# Side-chain recognition between a nanobody and a helix-hairpin-helix protein

The target is a helix-hairpin-helix DNA-binding motif class 1 domain-containing protein from Gammaproteobacteria.

Target sequence: MKQLLTCLMFALSLVLAPTAWSADDSATPEAAQAQTIQVNINTADAKTLAEKLEGVGPSKAAAIIEYRDDHGAFRAPDDLIKVKGIGSATLKKNRDRIKV

Starting nanobody, numbered sequentially: QWQLVESGGGLVQAGGSLRLSCTASGFTVSTTAIGWYRQTAGNEREWVAFIARKGGTNYADSVEGRFTISRDNAKNTVYLQMNSLKPEDTAVYYCAASRYLGGPLYVRMYWGQGTPVTVSS

Modelled complex:
């Protein structure tokens, strides 16, 4: 849906109304720019954690939040290893995507 | 319905103190983890202080030693005592808690509306 705006508009013209939702897209610069997907593990909700972190599904995302609620905010991205179900492989995959 | 309401913000000179309040309704603070966060213009919201369900506290490095989080269960309120304030502490301050609604995808964070703090030099 989002990325269609491209081809056809080129054929024609210059109509400059910004469309409703800021365009999406997939292969766009925004996706490439996804800023290496920095997720703040102290402010993110479970949905965001599950969507943004590789190898983290709904139950691991809830475990991250529950660890935070039980033990306090994470002090460093590497502290994610302390969450049950998060091992070194999962941390390594996501290390450059996580901030505190 | 869960609500969090921050209060106590305002204008203060550098070196001064403020106490922020986060009053809860719909749940009790005695068994709920509560965090304080702040946001400055042009930046993402950052964590400031946290009190865990069992009462352990921790703080961001930038405020440790100056800020203290505590609970008052009788008033259903969590406080953030902010001492030795610096202009860099100028921000809108928010409190937040997580509600568990069933299943992992139903952990929802609730935020207050925010209370602005300005520290003048």
């Amino acid at each position: 849906m989002k990325q269609l705006l491209t081809c056809l508009m080129f054929a024609l013209s210059l109509v400059l109304a910004p469309t409703a939702w800021s365009a999406d897209d997939s292969a766009t610069p925004e996706a490439a720019q996804a800023q290496t997907i920095q997720v703040n593990i102290n402010t993110a909700d479970a949905k965001t954690l599950a969507e943004k972190l590789e190898g983290v599904g709904p139950s691991k995302a809830a475990a991250i939040i529950e660890y935070r609620d039980d033990h306090g905010a994470f002090r460093a991205p590497d502290d994610l290893i302390k969450v049950k179900g998060i091992g070194s492989a999962t941390l390594k995959k996501n290390r450059d995507r996580i901030k505190v | 319905q869960w609500q969090l309401v921050e209060s106590g913000g305002g204008l203060v000179q550098a070196g001064g103190s403020l106490r922020l309040s986060c009053t809860a309704s719909g749940f009790t603070v005695s068994t709920t983890a509560i965090g304080w966060y702040r946001q400055t213009a042009g930046n993402e919201r950052e964590w400031v202080a946290f009190i865990a369900r069992k009462g352990g506290t921790n703080y961001a490095d930038s405020v440790e030693g100056r800020f203290t989080i505590s609970r008052d269960n009788a008033k259903n309120t969590v406080y953030l005592q902010m001492n030795s304030l610096k202009p860099e502490d100028t921000a809108v301050y928010y409190c937040a808690a997580s509600r568990y609604l069933g299943g992992p995808l139903y952990v929802r964070m609730y935020w207050g509306q925010g209370t602005p703090v300005t520290v003048s030099s």

All structures here are computer models, and every effect on binding is predicted from them rather than measured.

## 1. F50Q + S98I + P104W

Introduced into the starting design, F50Q + S98I + P104W produces a large loss in predicted binding. F50, in the binder's CDR2, lies against target R68, D69, G72 and A73, whereas S98 and P104 in CDR3 only graze the surface. Losing the aromatic ring may matter, but the candidate cannot be placed reliably, so the cause remains open.

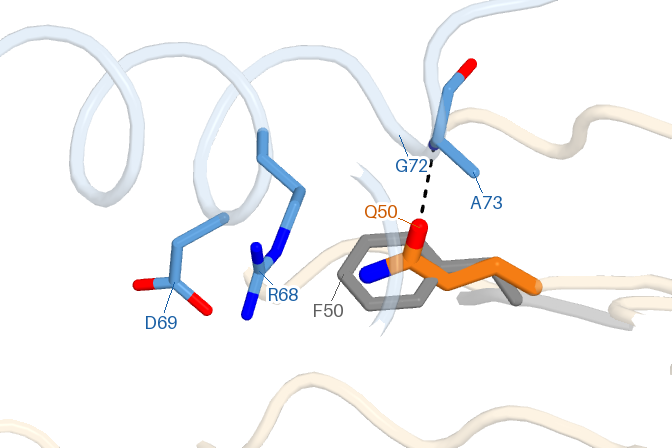
F50Q, with the old side chain gray, the new one orange, and target R68, D69, G72 and A73 blue. Here and below, any dashes link polar atoms that lie close in one sampled model; the discussion ignores those that don't recur across predictions.

## 2. N58D + P104A + V107M

With N58D + P104A + V107M on the binder, predicted affinity decreases. Originally, binder N58 hydrogen-bonds to the backbone of target A73, and binder V107 rests on target A62 and I65. Added charge or bulk could disturb these contacts, though the new arrangement is too uncertain to tell.

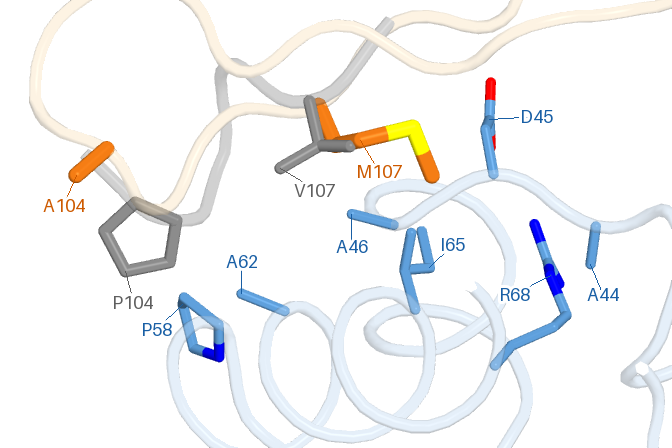
V107M and P104A, overlaid on the earlier pose near target A46, P58, A62 and I65.

## 3. R108K

In the R108K candidate, the modelled interaction is essentially preserved. Neither basic side chain makes a lasting target contact from this CDR3 position, which may explain the tolerance. Nearby, binder Y106 replaces L105 against target P58. The starting sequence remains the working design.

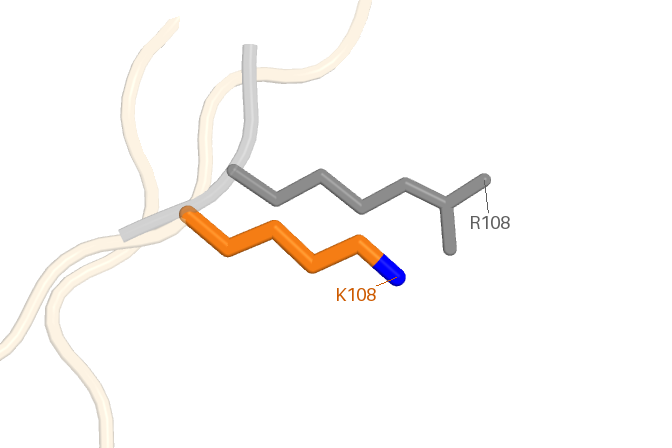
R108K, with no target residue close enough to draw.

## 4. F50Y + A52T + L105I

In predicted binding, the F50Y + A52T + L105I candidate is improved, and it becomes the working design. Binder Y50 adds a hydrogen bond to target D69 but leaves A73. The threonine reaches target D70 as well as H71, while the isoleucine only skims target P58, where leucine had packed. Binder R53 gains a salt bridge to target E66, and binder E64 loses one to target R75. This comparison cannot credit any single substitution.

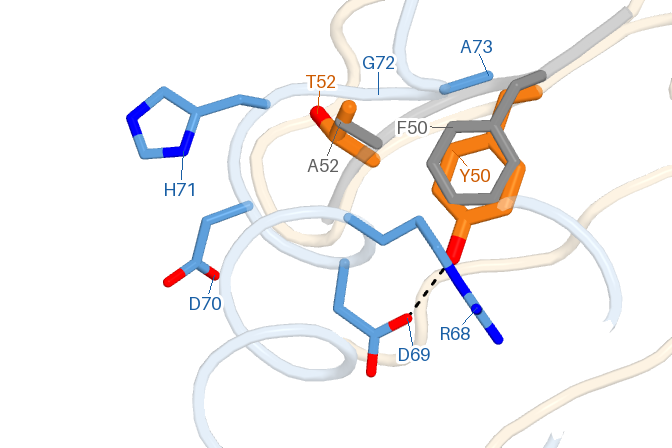
F50Y and A52T beside the target stretch from R68 to A73.

## 5. I105L

The reversion I105L gives a binder predicted to hold about as tightly as the working design. Leucine restores packing against target P58, and salt bridges return from binder R53 and E64 to target D69 and R75, respectively. These extra contacts bring no evident advantage, and I105 stays.

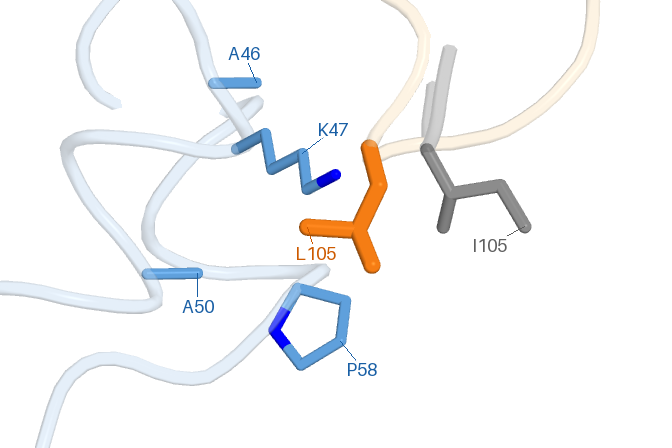
I105L near target A46, K47, A50 and P58, with the old binder overlaid on the new pose.

## 6. R53W

For the binder carrying R53W, association is predicted to be disfavored. The CDR2 arginine forms salt bridges with target E66 and D70, and its backbone hydrogen-bonds to that of target D69. Tryptophan offers only a hydrogen bond to target D70, suggesting that a neutral ring poorly complements this acidic helix.

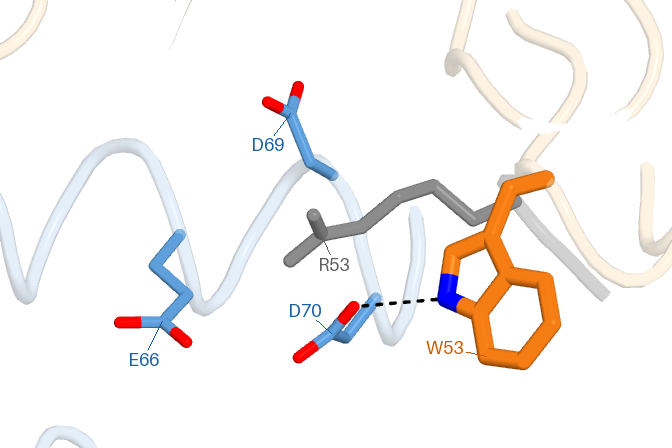
R53W beside target E66, D69 and D70.

## 7. Y50F

Introduced into the working design, Y50F produces a large gain in predicted binding and is carried forward. Removing the hydroxyl sacrifices the hydrogen bond to target D69 but recovers contact with target A73. The site appears to prefer a plain ring, perhaps because burying a hydroxyl costs more than its bond repays. Elsewhere, binder E64, S98 and P104 engage target R75, R68 and P58, respectively, while some CDR3 packing on target A62 and D45 is lost.

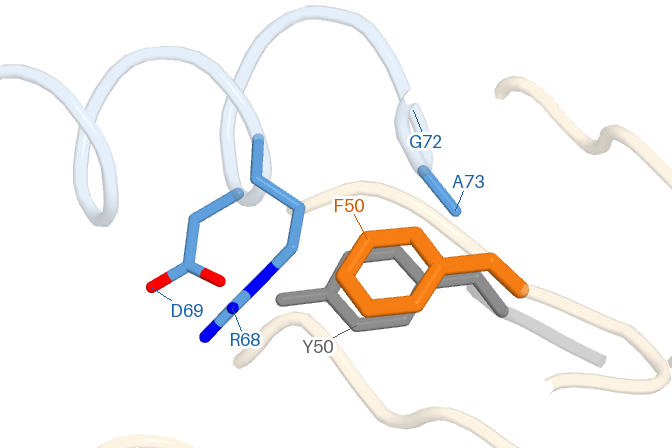
Y50F against target R68, D69, G72 and A73.

## 8. T52A

With T52A on the binder, computed affinity falls sharply. Threonine fits against target D70 and H71, which the shorter alanine scarcely reaches. Binder R108 also leaves target D45. This reversion isolates the value of T52, whose branched side chain probably fills space at the end of the target helix.

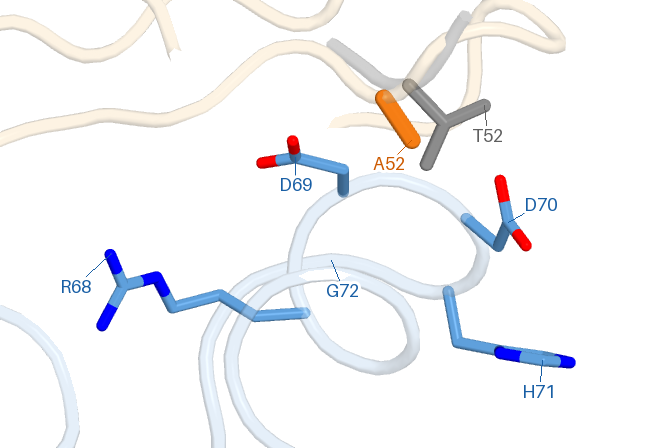
T52A near target D69, D70, H71 and G72.

## 9. V107D

In the V107D candidate, the predicted interaction is greatly weakened. Binder V107 covers target I65 and shares a backbone hydrogen bond with target A46. No dependable pose emerges for aspartate, but stripping water from a carboxylate to set it against a nonpolar patch is a plausible penalty.

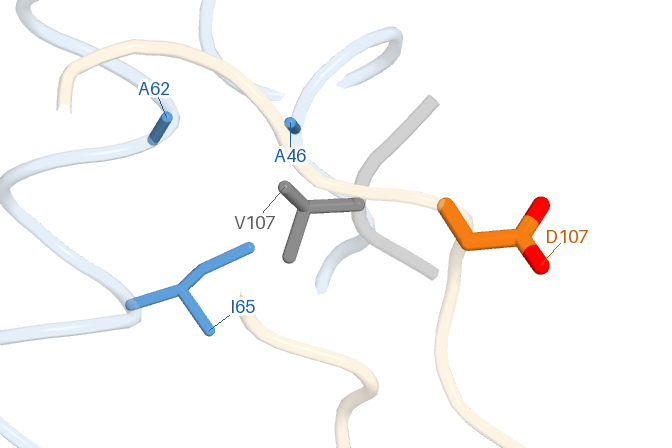
V107D, overlaid on the earlier pose near target A46, A62 and I65.

## 10. R53Y

In predicted binding, the R53Y candidate is severely impaired. Tyrosine touches target D69 and D70 and hydrogen-bonds to the latter, but arginine's salt bridges to both disappear, along with the backbone bond to D69. Aromatic packing again seems a poor exchange for charge pairing.

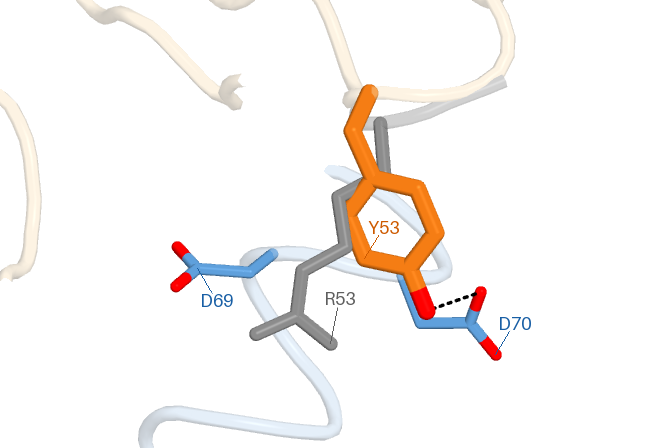
R53Y beside target D69 and D70.

## 11. R53W + Y59Q + S98N

The combination R53W + Y59Q + S98N gives a binder expected to hold more loosely than the working design. Tryptophan keeps the backbone bond to target D69 but cannot form salt bridges, a likely contributor given candidate 6. Binder Q59 retains the main-chain bond to target R75. At binder position 98, a hydrogen bond to target R68 gives way to one with D69 and contact with I65.

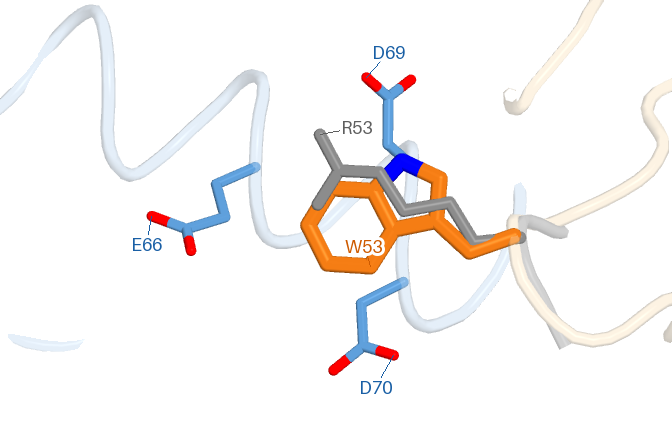
R53W among target E66, D69 and D70.

## 12. P104R + I105Y + M109I

For the binder carrying P104R + I105Y + M109I, modelled association is strongly disfavored. Arginine trades proline's contacts with target P58 and S59 for a salt bridge to E66. Tyrosine meets target P58 and S59 but misses K47, and binder I109 lies on target D45 and I65 without the former backbone bond to D45. The new salt bridge apparently cannot offset the rearrangement of CDR3 contacts.

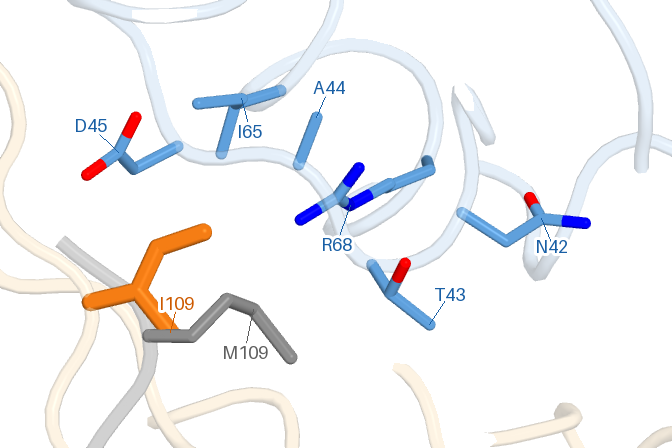
M109I near target T43, D45, I65 and R68.

## 13. P104W

Introduced alone, P104W produces a large loss in predicted binding. Tryptophan settles against target E66 instead of P58 and S59. The effects spread, as binder F50 leaves target A73 and binder S98 loses its bond to target R68. The compact, rigid proline may help seat the whole loop.

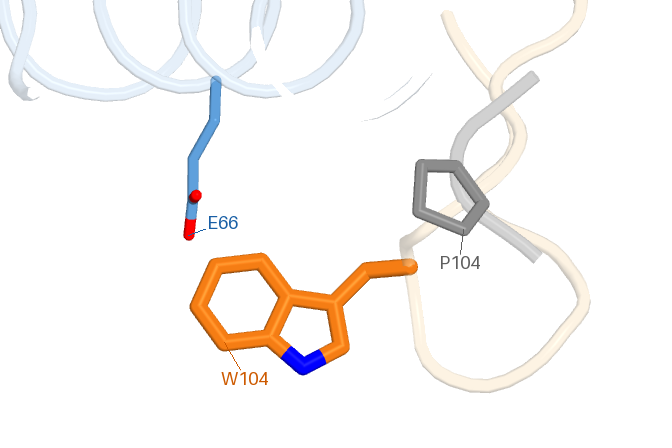
P104W beside target E66, with the old binder overlaid on the new pose.

## 14. T52G + I105Y + M109Q

With T52G + I105Y + M109Q on the binder, predicted affinity drops steeply. Glycine has no side chain to offer target D70 and H71, tyrosine finds no stable partner, and glutamine gives up methionine's hold on target T43 and D45. Each site loses contact, so the damage may be shared.

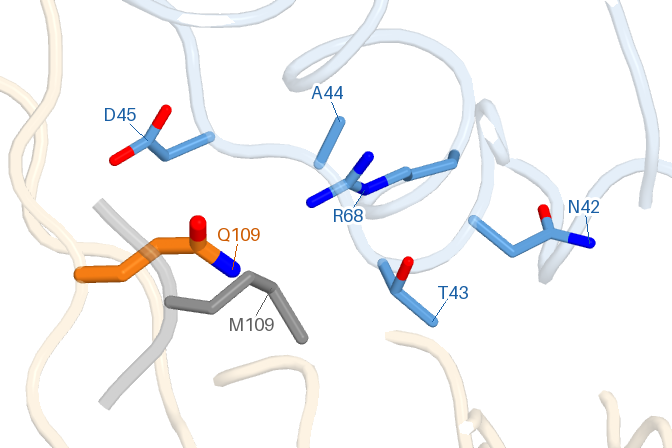
M109Q near target T43, A44, D45 and R68.

## 15. T52A + L101Y + I105P

In the T52A + L101Y + I105P candidate, the computed interaction is much weaker. Alanine again barely reaches target D70 and H71, and binder position 101 has no persistent contact before or after. The new proline keeps target P58 but loses K47. T52A was costly alone and could suffice to explain this result.

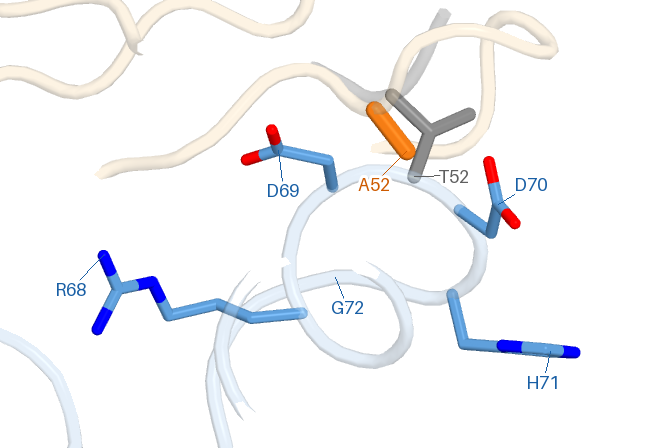
T52A beside the target stretch from R68 to G72.

## 16. I105Y

In predicted binding, the I105Y candidate is heavily impaired. Isoleucine nestles against target K47 and P58, whereas tyrosine merely brushes P58 and A62. Binder F50, E64 and S98 also lose their respective contacts with target A73, R75 and R68, suggesting that accommodating the ring shifts the binder.

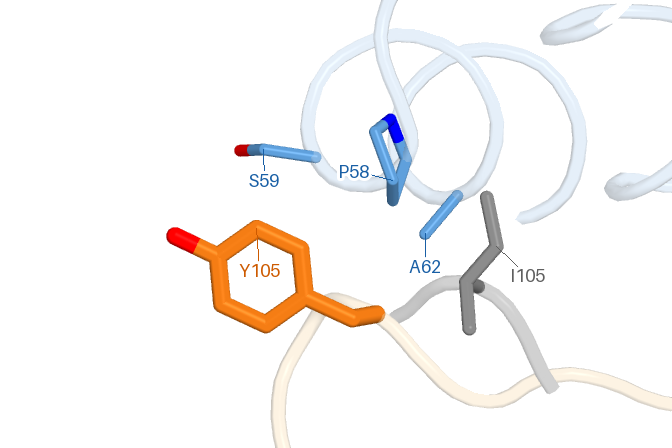
I105Y near target P58, S59 and A62, with the old binder overlaid on the new pose.

## 17. R53K + I105Y + R108P

The combination R53K + I105Y + R108P gives a binder predicted to hold far more loosely. Lysine keeps the positive charge that faced target D69 and D70, while proline removes a side chain that rested on target D45 and constrains the backbone. With an uncertain pose and the unfavorable I105Y present, lysine's own suitability cannot be judged.

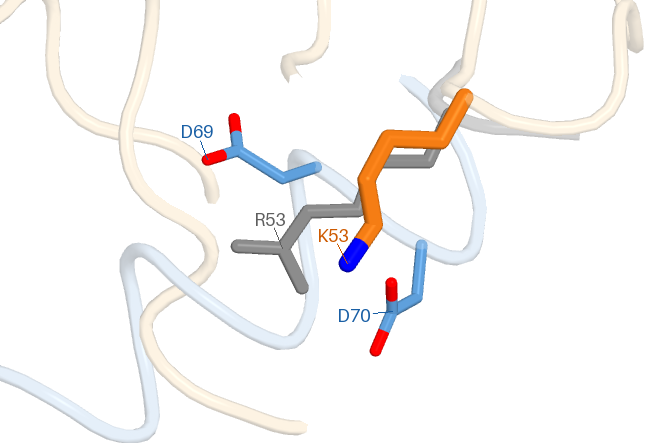
R53K, overlaid on the earlier pose beside target D69 and D70.

## 18. F50N + Y100H + V107K

For the binder carrying F50N + Y100H + V107K, predicted association is strongly disfavored. Asparagine replaces broad aromatic packing with hydrogen bonds to the backbone of target R68 and D69. Histidine loses tyrosine's contacts with target E66 and D69, which now form salt bridges with the lysine. Binder T52 and R53 also lose contacts, so the new polar pairings seem insufficient compensation.

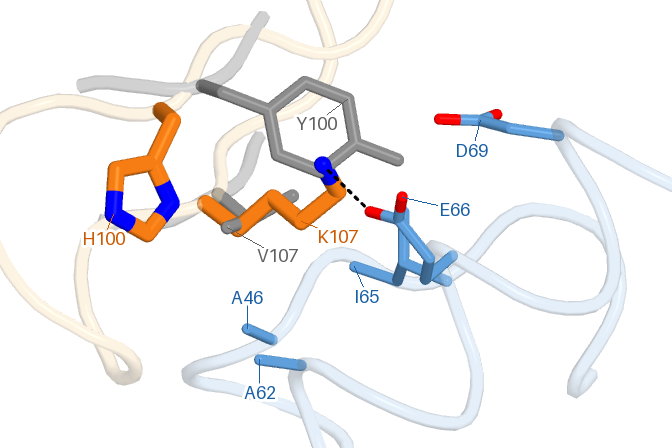
V107K and Y100H near target A62, I65, E66 and D69.

## 19. I105R

Introduced into the working design, I105R produces a large loss in predicted binding. Arginine still touches target P58 but leaves K47, possibly through charge repulsion, and binder P104 loses target P58. Together with I105Y, this suggests that the position suits a moderately sized aliphatic side chain.

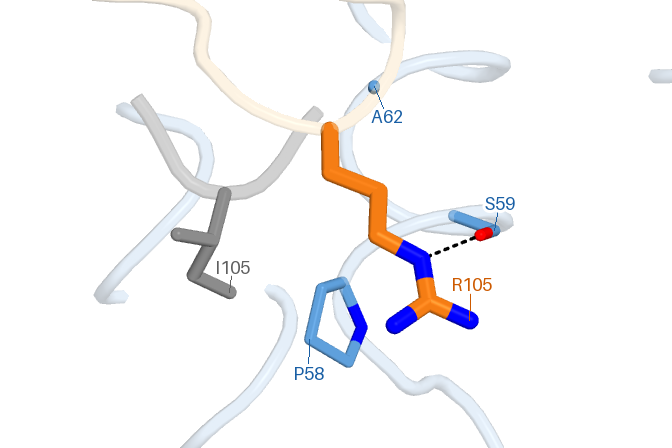
I105R near target P58, S59 and A62, with the old binder overlaid on the new pose.

## What the target wants from a binder

The best design is candidate 7, which differs from the start by A52T + L105I. It is predicted to bind far better, with a confidently modelled interface.

Final sequence: QWQLVESGGGLVQAGGSLRLSCTASGFTVSTTAIGWYRQTAGNEREWVAFITRKGGTNYADSVEGRFTISRDNAKNTVYLQMNSLKPEDTAVYYCAASRYLGGPIYVRMYWGQGTPVTVSS

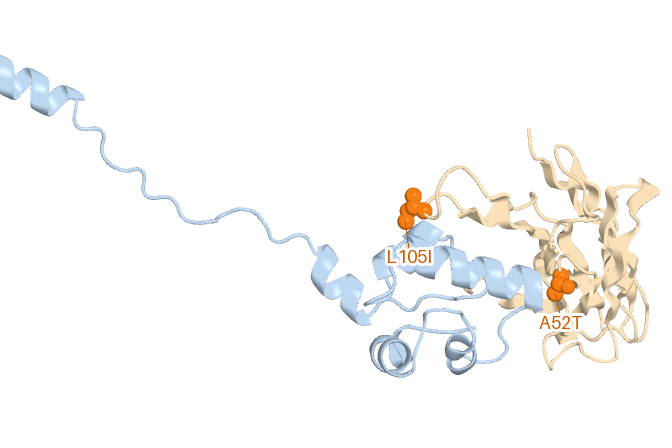
The final complex, with the target pale blue, the binder pale orange, and the A52T and L105I side chains as orange spheres.

In CDR2, the predictions favor phenylalanine at 50 over target R68, D69, G72 and A73, threonine at 52 against target D70 and H71, and arginine at 53 paired with target D69 and D70.

In CDR3, they favor compact nonpolar residues: proline at 104 and isoleucine at 105 around target P58, and valine at 107 on target I65. Leucine matches isoleucine at 105, although that direct comparison is made only with Y50 present. Supporting contacts, not tested individually, join binder S98, Y100 and M109 to target R68, D69 and D45, respectively, and acidic framework residues to target R75 and K99.

The predictions argue against a hydroxyl on the ring at binder position 50, a smaller residue at 52, aromatics at 53, bulky residues at 104 or 105, and aspartate at 107. They give little reason to add a hydrogen bond or salt bridge at the expense of existing packing.